# Tuning a nanobody against a HicB family antitoxin

The starting design is a 116-residue nanobody with no reliably predicted position on its target, a HicB family antitoxin from an Acidobacteriota toxin-antitoxin system.

Target sequence: MEYKGFNAKVEYSADDEVFWGRLLGVDDIVTFEGKSVRELKRSMKDSVEFYLDICSRAGQEPRKKFSGKLLLRLTPELHAEIAKAAEASGQSINEWSKRVFQQAVKG

Starting nanobody: QVQLVESGGGLVQPGGRLRLSCAASGFTFRFNAMQWYRQSPGTERELVAAIDSGGGLTDYGDSVKGRFTISRDNAKTTVYLEMNSLKPEDTATYYCSARAGGVQYWGRGTQVTVSS

A model of the two together, with the target as the first chain:
Amino acid sequence: MEYKGFNAKVEYSADDEVFWGRLLGVDDIVTFEGKSVRELKRSMKDSVEFYLDICSRAGQEPRKKFSGKLLLRLTPELHAEIAKAAEASGQSINEWSKRVFQQAVKG
Amino acid sequence: QVQLVESGGGLVQPGGRLRLSCAASGFTFRFNAMQWYRQSPGTERELVAAIDSGGGLTDYGDSVKGRFTISRDNAKTTVYLEMNSLKPEDTATYYCSARAGGVQYWGRGTQVTVSS
Repeated sequence: MEYKGFNAKVEYSADDEVFWGRLLGVDDIVTFEGKSVRELKRSMKDSVEFYLDICSRAGQEPRKKFSGKLLLRLTPELHAEIAKAAEASGQSINEWSKRVFQQAVKG
Repeated sequence: QVQLVESGGGLVQPGGRLRLSCAASGFTFRFNAMQWYRQSPGTERELVAAIDSGGGLTDYGDSVKGRFTISRDNAKTTVYLEMNSLKPEDTATYYCSARAGGVQYWGRGTQVTVSS
């Protein structure tokens, strides 16, 4: 689940008979609940808006420190092209991609 | 059914203190942030304090910072507002609030009156 660039992990609680979500990539514990997908989406929106408002008023950054780990979703075609490019240069996909990202960030 | 029941309001002298409680039921208390609002006649409700589900992140309205403290007890499904150094301008109906399932719920309120 995603809202305004935040992701949430969704789980089912059998004891409470409810679905619940927890925001990822934040330093605080921000959770929400719903009994349907519709309720979960509304609850996530409300929780994100509430969290952003509190952080803004407190002068706190809403996002967590970066771990240095990055997960990308790519088309299979693009993934294959990156793998070919990395092999041709004698690098792992990770090493090749880091170099490309470093160049792109420096511009 | 979501129920929020406030208690602990009353009449107190300026400089006094009160502790408000809000007993919550009908939703999963530990998964949801809780808030206190207040309203005087002829005004809009204003946020007094907010606390996240884990209790580690709190926020306060500017007029109550340093005097009021919000806390929660997830085992008792209760949120508290400790009010110190009360002033006449703190006179209002105080409401407990929660958002659950995308809906905002309100208690019936408890009256706090600060008067000499």

All structures and binding effects here are computed rather than measured. Mutations are always in the binder, and numbering runs sequentially along each chain, without an antibody scheme. Each variant is built on and compared with the current lead, initially the starting design.

## A33→N

Problem: What does A33→N in CDR1 do to predicted affinity?

Solution: Nothing meaningful; it holds steady. Neither design settles into a dependable pose, so there are no contacts to interpret. The starting design remains the lead.

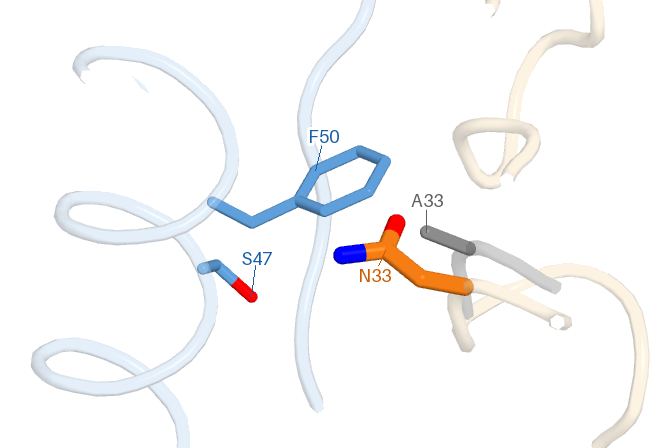
A33→N, with the old side chain gray, the new one orange, and target S47 and F50 blue. Each close-up shows one of several predicted models, with close polar atoms joined by dashes; some don't hold up in repeat predictions, and the text doesn't count them.

## A100→N

Problem: Does the CDR3 variant A100→N lose predicted affinity?

Solution: No, it gains a great deal and becomes the current lead. The binder now has a defined pose, with N100 hydrogen-bonding to target E33. The amide plausibly supplies an anchor that alanine's methyl group cannot.

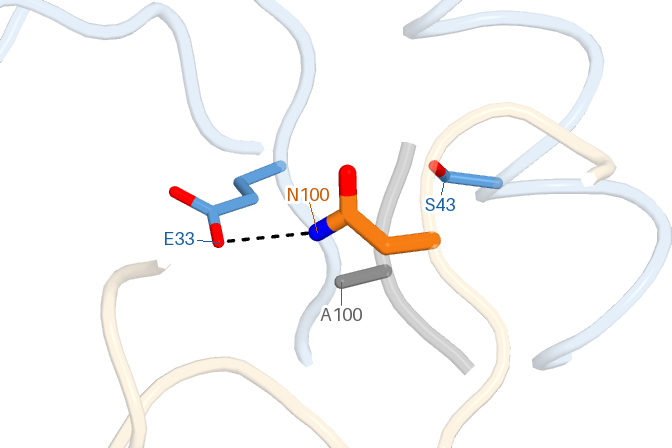
A100→N with target E33 and S43.

## D52→L

Problem: Does D52→L in CDR2 do anything to modelled binding at all?

Solution: Yes, it strengthens it greatly and is carried forward. Aspartate rested against target F50 alone, while leucine also reaches target D28, V30 and Y51. Binder L57 trades target Y51 for Q60. A hydrophobic side chain probably suits this largely nonpolar patch better than a carboxylate near another acid.

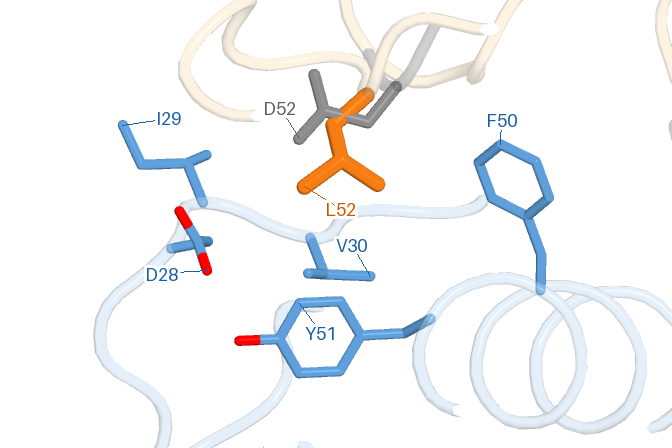
D52→L with target D28, V30, F50 and Y51.

## N32→D + A50→L

Problem: What do N32→D in CDR1 and A50→L in CDR2 do to predicted affinity?

Solution: They lower it sharply. The pose shifts: position 32 gives up its hydrogen bond to target E33 for one to S47, and position 50 moves from target F50 to I54. Binder T28 also loses its bonds to target E33. Charge repulsion or crowding could be responsible, but neither mutation is tested alone.

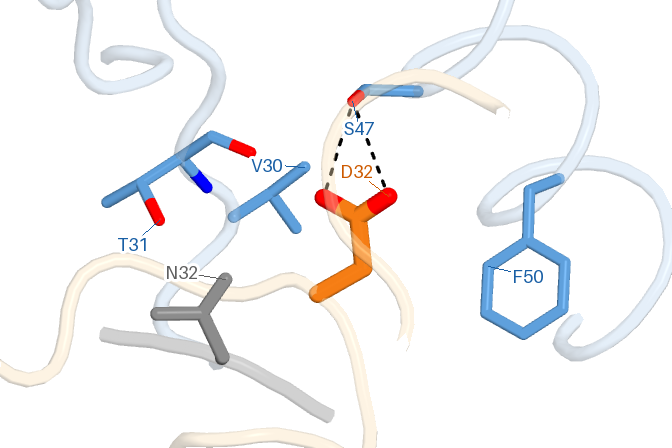
N32→D with target V30, T31, S47 and F50, the old binder overlaid on the new pose.

## G101→R

Problem: Does the CDR3 variant G101→R lose predicted affinity?

Solution: Yes, affinity is predicted to fall. Glycine's backbone hydrogen bond to target S43 gives way to salt bridges with target E33 and E39. However, arginine sits near the positive target K35, and binder F31 loses a backbone bond to target F32. These costs may outweigh the new bridges.

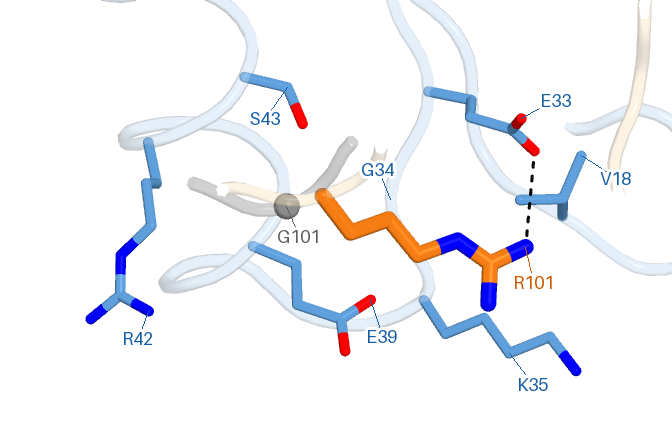
G101→R with target E33, K35, E39 and S43.

## R30→V + G56→R

Problem: Do R30→V in CDR1 and G56→R in CDR2 affect modelled binding at all?

Solution: Yes, they weaken it severely. Valine cannot keep the salt bridge to target D16, and binder T28 loses its hold on target D16 and E33. The new R56 hydrogen-bonds to target D27 and D28, which apparently does not compensate for the disturbed CDR1.

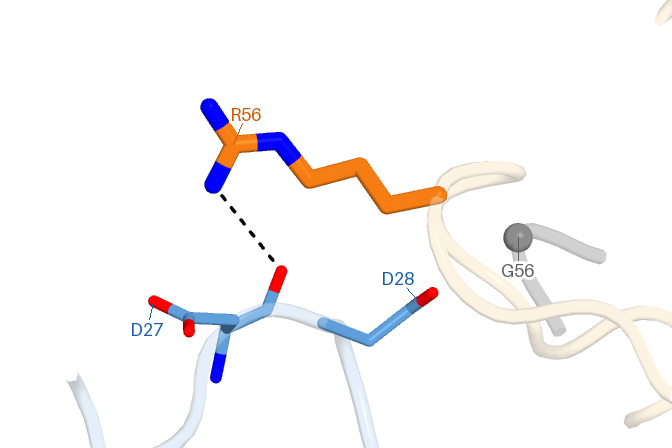
G56→R with target D27 and D28.

## I51→T + S53→L

Problem: What does the CDR2 pair I51→T + S53→L do to predicted affinity?

Solution: It lowers it drastically, and no reliable pose remains. Binder S53 had hydrogen-bonded to target T31, which leucine's side chain cannot do. Binder I51 only grazed target F50 but may support the loop. Either change could be responsible.

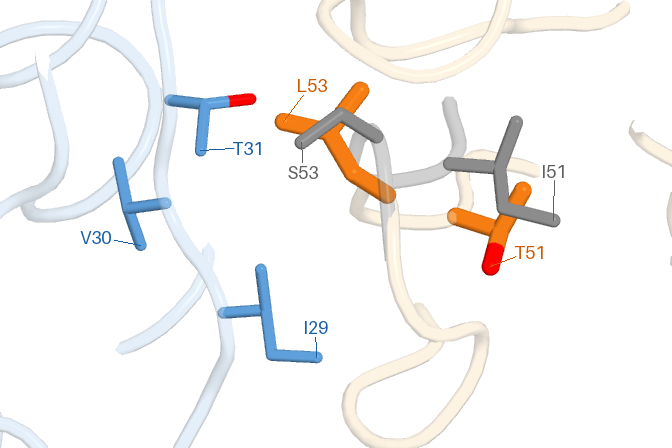
I51→T + S53→L with target I29, V30 and T31.

## T28→F + D59→W

Problem: Does the variant with T28→F in CDR1 and D59→W in CDR2 lose predicted affinity?

Solution: Yes, it does. Both aromatics touch more target surface, but position 28 forfeits its hydrogen bonds to target E33, and position 59 its salt bridge to target R57. The added packing seems a poor exchange for the polar contacts taken together.

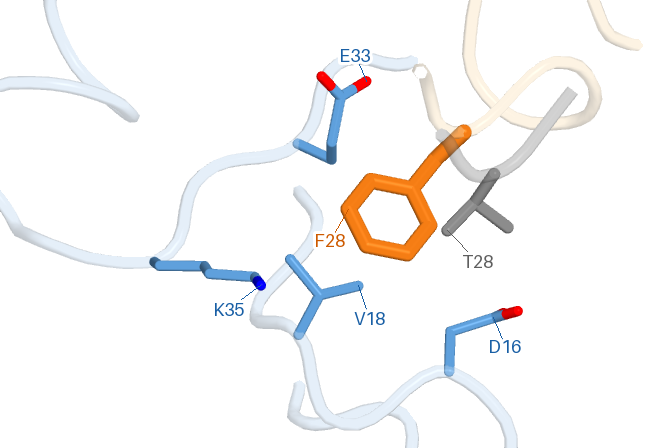
T28→F with target D16, V18, E33 and K35.

## F31→W

Problem: Does F31→W in CDR1 do anything to modelled binding?

Solution: Yes, it weakens it. Tryptophan keeps phenylalanine's backbone bonds and its packing against target W20, T31 and E33, and even adds a hydrogen bond to target D16. The contacts do not explain the decline.

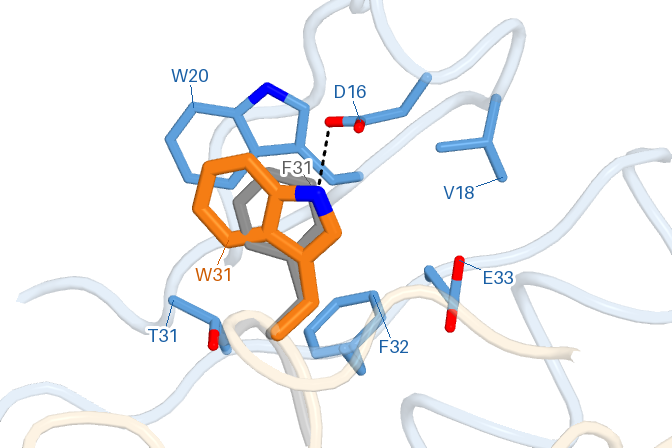
F31→W with target D16, W20, T31 and E33.

## A33→N + G54→D

Problem: What do A33→N in CDR1 and G54→D in CDR2 do to predicted affinity?

Solution: They raise it, and both join the current lead. Binder N33 stays against target F50 and adds a hydrogen bond to target S47. Binder D54 rests on target I29, which glycine only brushed. A33→N was neutral before there was a defined pose, so the gain could come from either mutation or both.

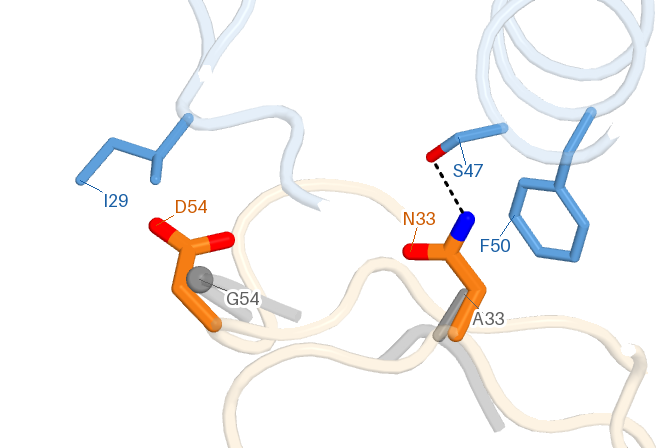
A33→N + G54→D with target I29, S47 and F50.

## R99→N

Problem: Does the CDR3 variant R99→N lose predicted affinity?

Solution: No, it is preserved, though the current lead keeps arginine. Asparagine still lies against target D46, but the salt bridge disappears, as does binder G102's backbone bond to that residue. Both appear dispensable.

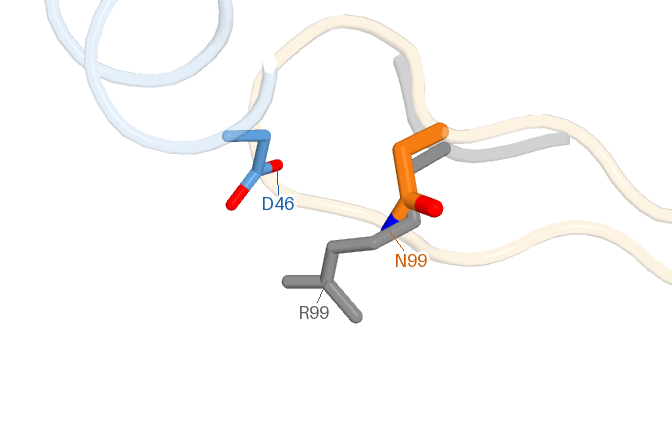
R99→N with target D46.

## F31→T

Problem: Does F31→T change modelled binding at all?

Solution: Yes, it weakens it greatly. Threonine keeps the contacts with target T31 but no longer reaches target W20 or E33. Binder N32 and N33 also lose hydrogen bonds, suggesting that the ring helps seat the whole of CDR1.

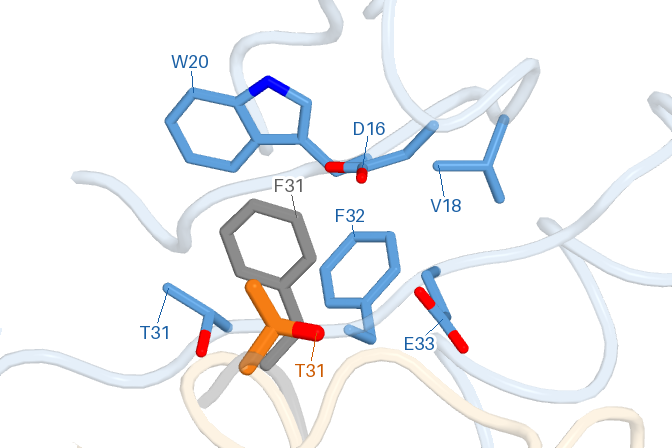
F31→T with target W20, T31 and E33.

## R30→M + D59→G

Problem: What do R30→M in CDR1 and D59→G in CDR2 do to predicted affinity?

Solution: Nothing meaningful, and the current lead stands. The salt bridges to target D16 and R57 both vanish, while binder F31, L47 and L52 gain contact with target V18, R57 and V30, respectively. Either the bridges contribute little or the new packing offsets their loss.

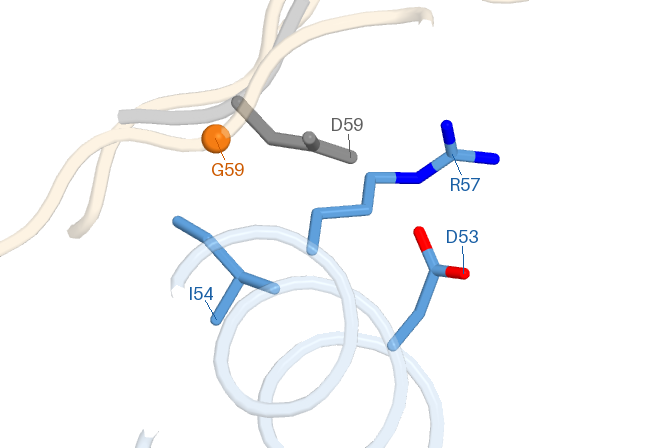
D59→G with target D53, I54 and R57.

## F27→W + G56→Q

Problem: Does the variant with F27→W in CDR1 and G56→Q in CDR2 lose predicted affinity?

Solution: Yes, it does. Position 27 only skims target E33 before and after, and position 56 loses its faint contact with target D28. The effect may be indirect, since binder N100 switches its hydrogen bond from target E33 to S43.

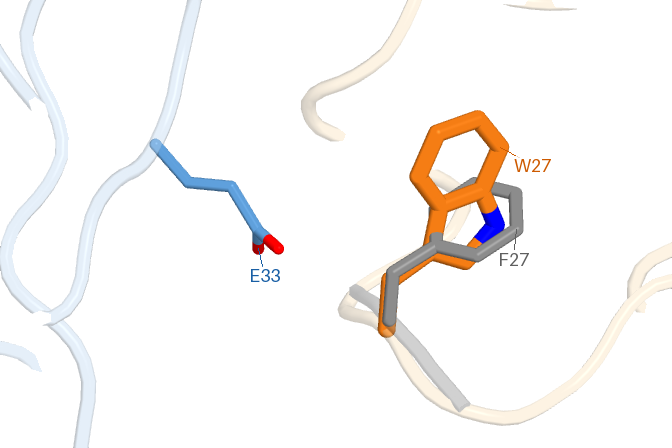
F27→W with target E33.

## F31→I + D59→T

Problem: Does F31→I + D59→T do anything to modelled binding?

Solution: Yes, it weakens it sharply. Isoleucine retains phenylalanine's partners, but binder T28 slips off target D16. Threonine stays against target I54 and R57 without the salt bridge. Because losing that bridge was tolerated in R30→M + D59→G, suspicion falls on isoleucine's branching near the backbone, though this is not isolated.

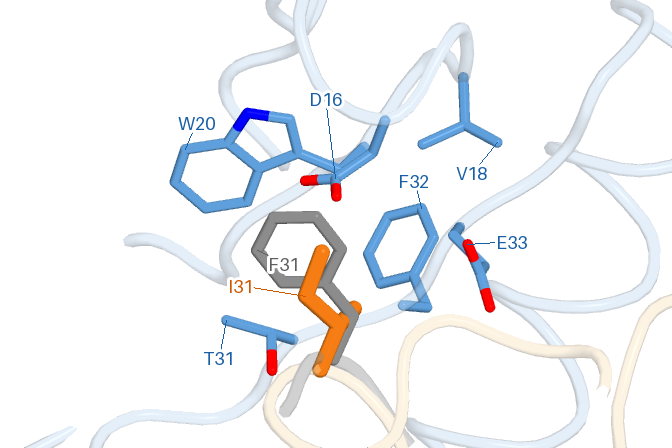
F31→I with target W20, T31, F32 and E33.

## T28→K + L52→F

Problem: What do T28→K in CDR1 and L52→F in CDR2 do to predicted affinity?

Solution: They lower it steeply, and the binder can no longer be placed with confidence. Threonine had hydrogen-bonded to target E33, and leucine had fitted against target D28, F50 and Y51. Either larger replacement may disrupt its site.

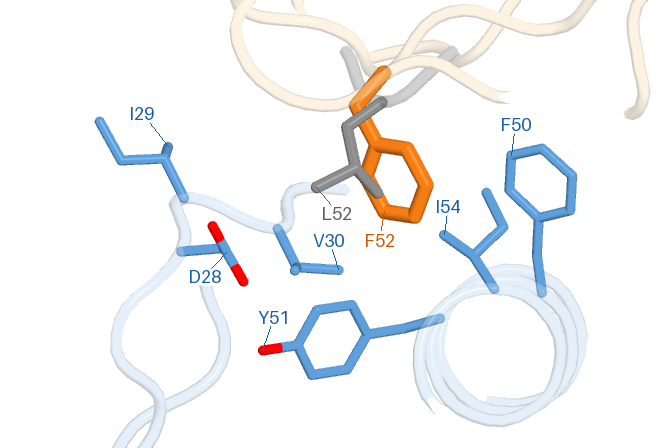
L52→F with target D28, V30, F50 and Y51.

## F31→L

Problem: Does the F31→L variant lose predicted affinity?

Solution: No, it is preserved, and the current lead is unchanged. Leucine still meets target W20 and T31, although its contact with target E33 and binder N33's bond to target S47 lapse. Unlike threonine and isoleucine, it shares phenylalanine's unbranched β-carbon, which may explain the tolerance.

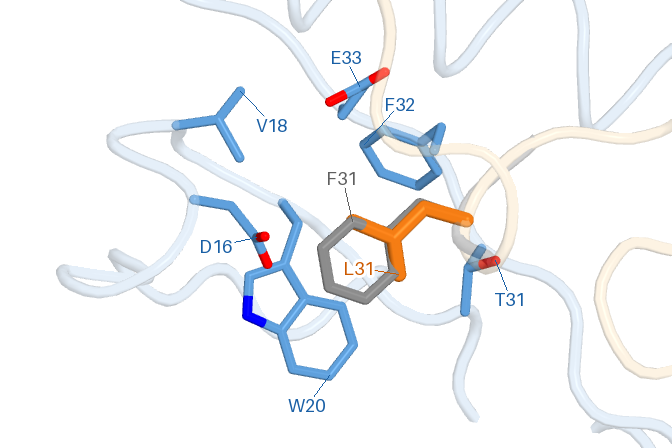
F31→L with target W20, T31 and E33.

## R30→I

Problem: Does R30→I do anything to modelled binding at all?

Solution: Yes, it weakens it. Isoleucine merely grazes target T31, and both the salt bridge to target D16 and binder N33's bond to target S47 disappear. The neutral methionine variant lost these too, so β-branching may be the problem, unless D59→G compensated there.

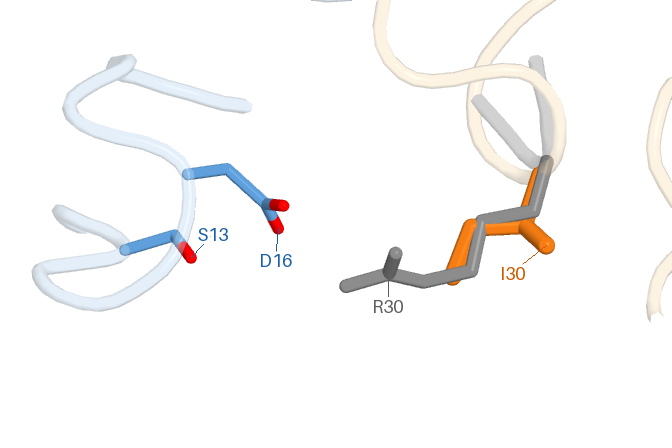
R30→I with target S13 and D16.

## What this target wants from a binder

The best design carries A33→N + D52→L + G54→D + A100→N. It has a confidently modelled interface and is predicted to bind far better than the start.

Final nanobody: QVQLVESGGGLVQPGGRLRLSCAASGFTFRFNNMQWYRQSPGTERELVAAILSDGGLTDYGDSVKGRFTISRDNAKTTVYLEMNSLKPEDTATYYCSARNGGVQYWGRGTQVTVSS

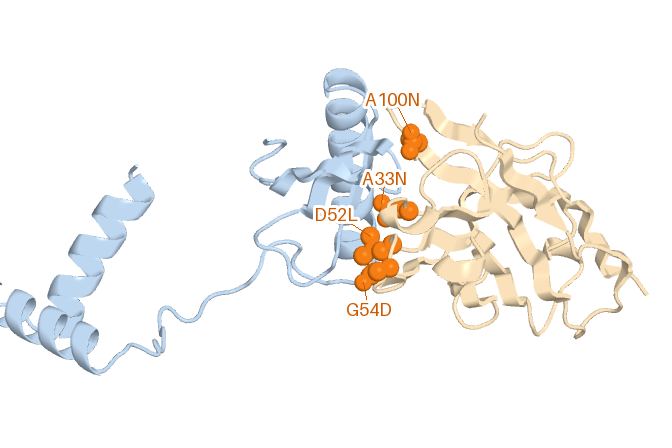
The final complex, with the target pale blue, the binder pale orange and the mutated side chains as orange spheres.

The predictions favor two hydrophobic anchors on the binder: leucine at 52 against target F50 and Y51, and phenylalanine or leucine at 31 against target W20. Around these they favor compact polar side chains. N100, the clearest case, joins binder T28 and N32 in hydrogen-bonding to target E33, while binder S53 bonds to target T31 and glycine at 101 offers its backbone to target S43. Binder N33 and D54 are favored as a pair, beside target S47 and I29.

Salt bridges look more negotiable, especially from binder positions 99 and 59. The predictions disfavor aspartate at 52, tryptophan at 31, arginine at 101 and probably β-branched residues at 30 or 31. Bulkier residues at 28, 50, 52, 53 and 56 also fare poorly, though only paired mutations test them. Extra contacts alone are no sign of better predicted binding, particularly when they unsettle CDR1.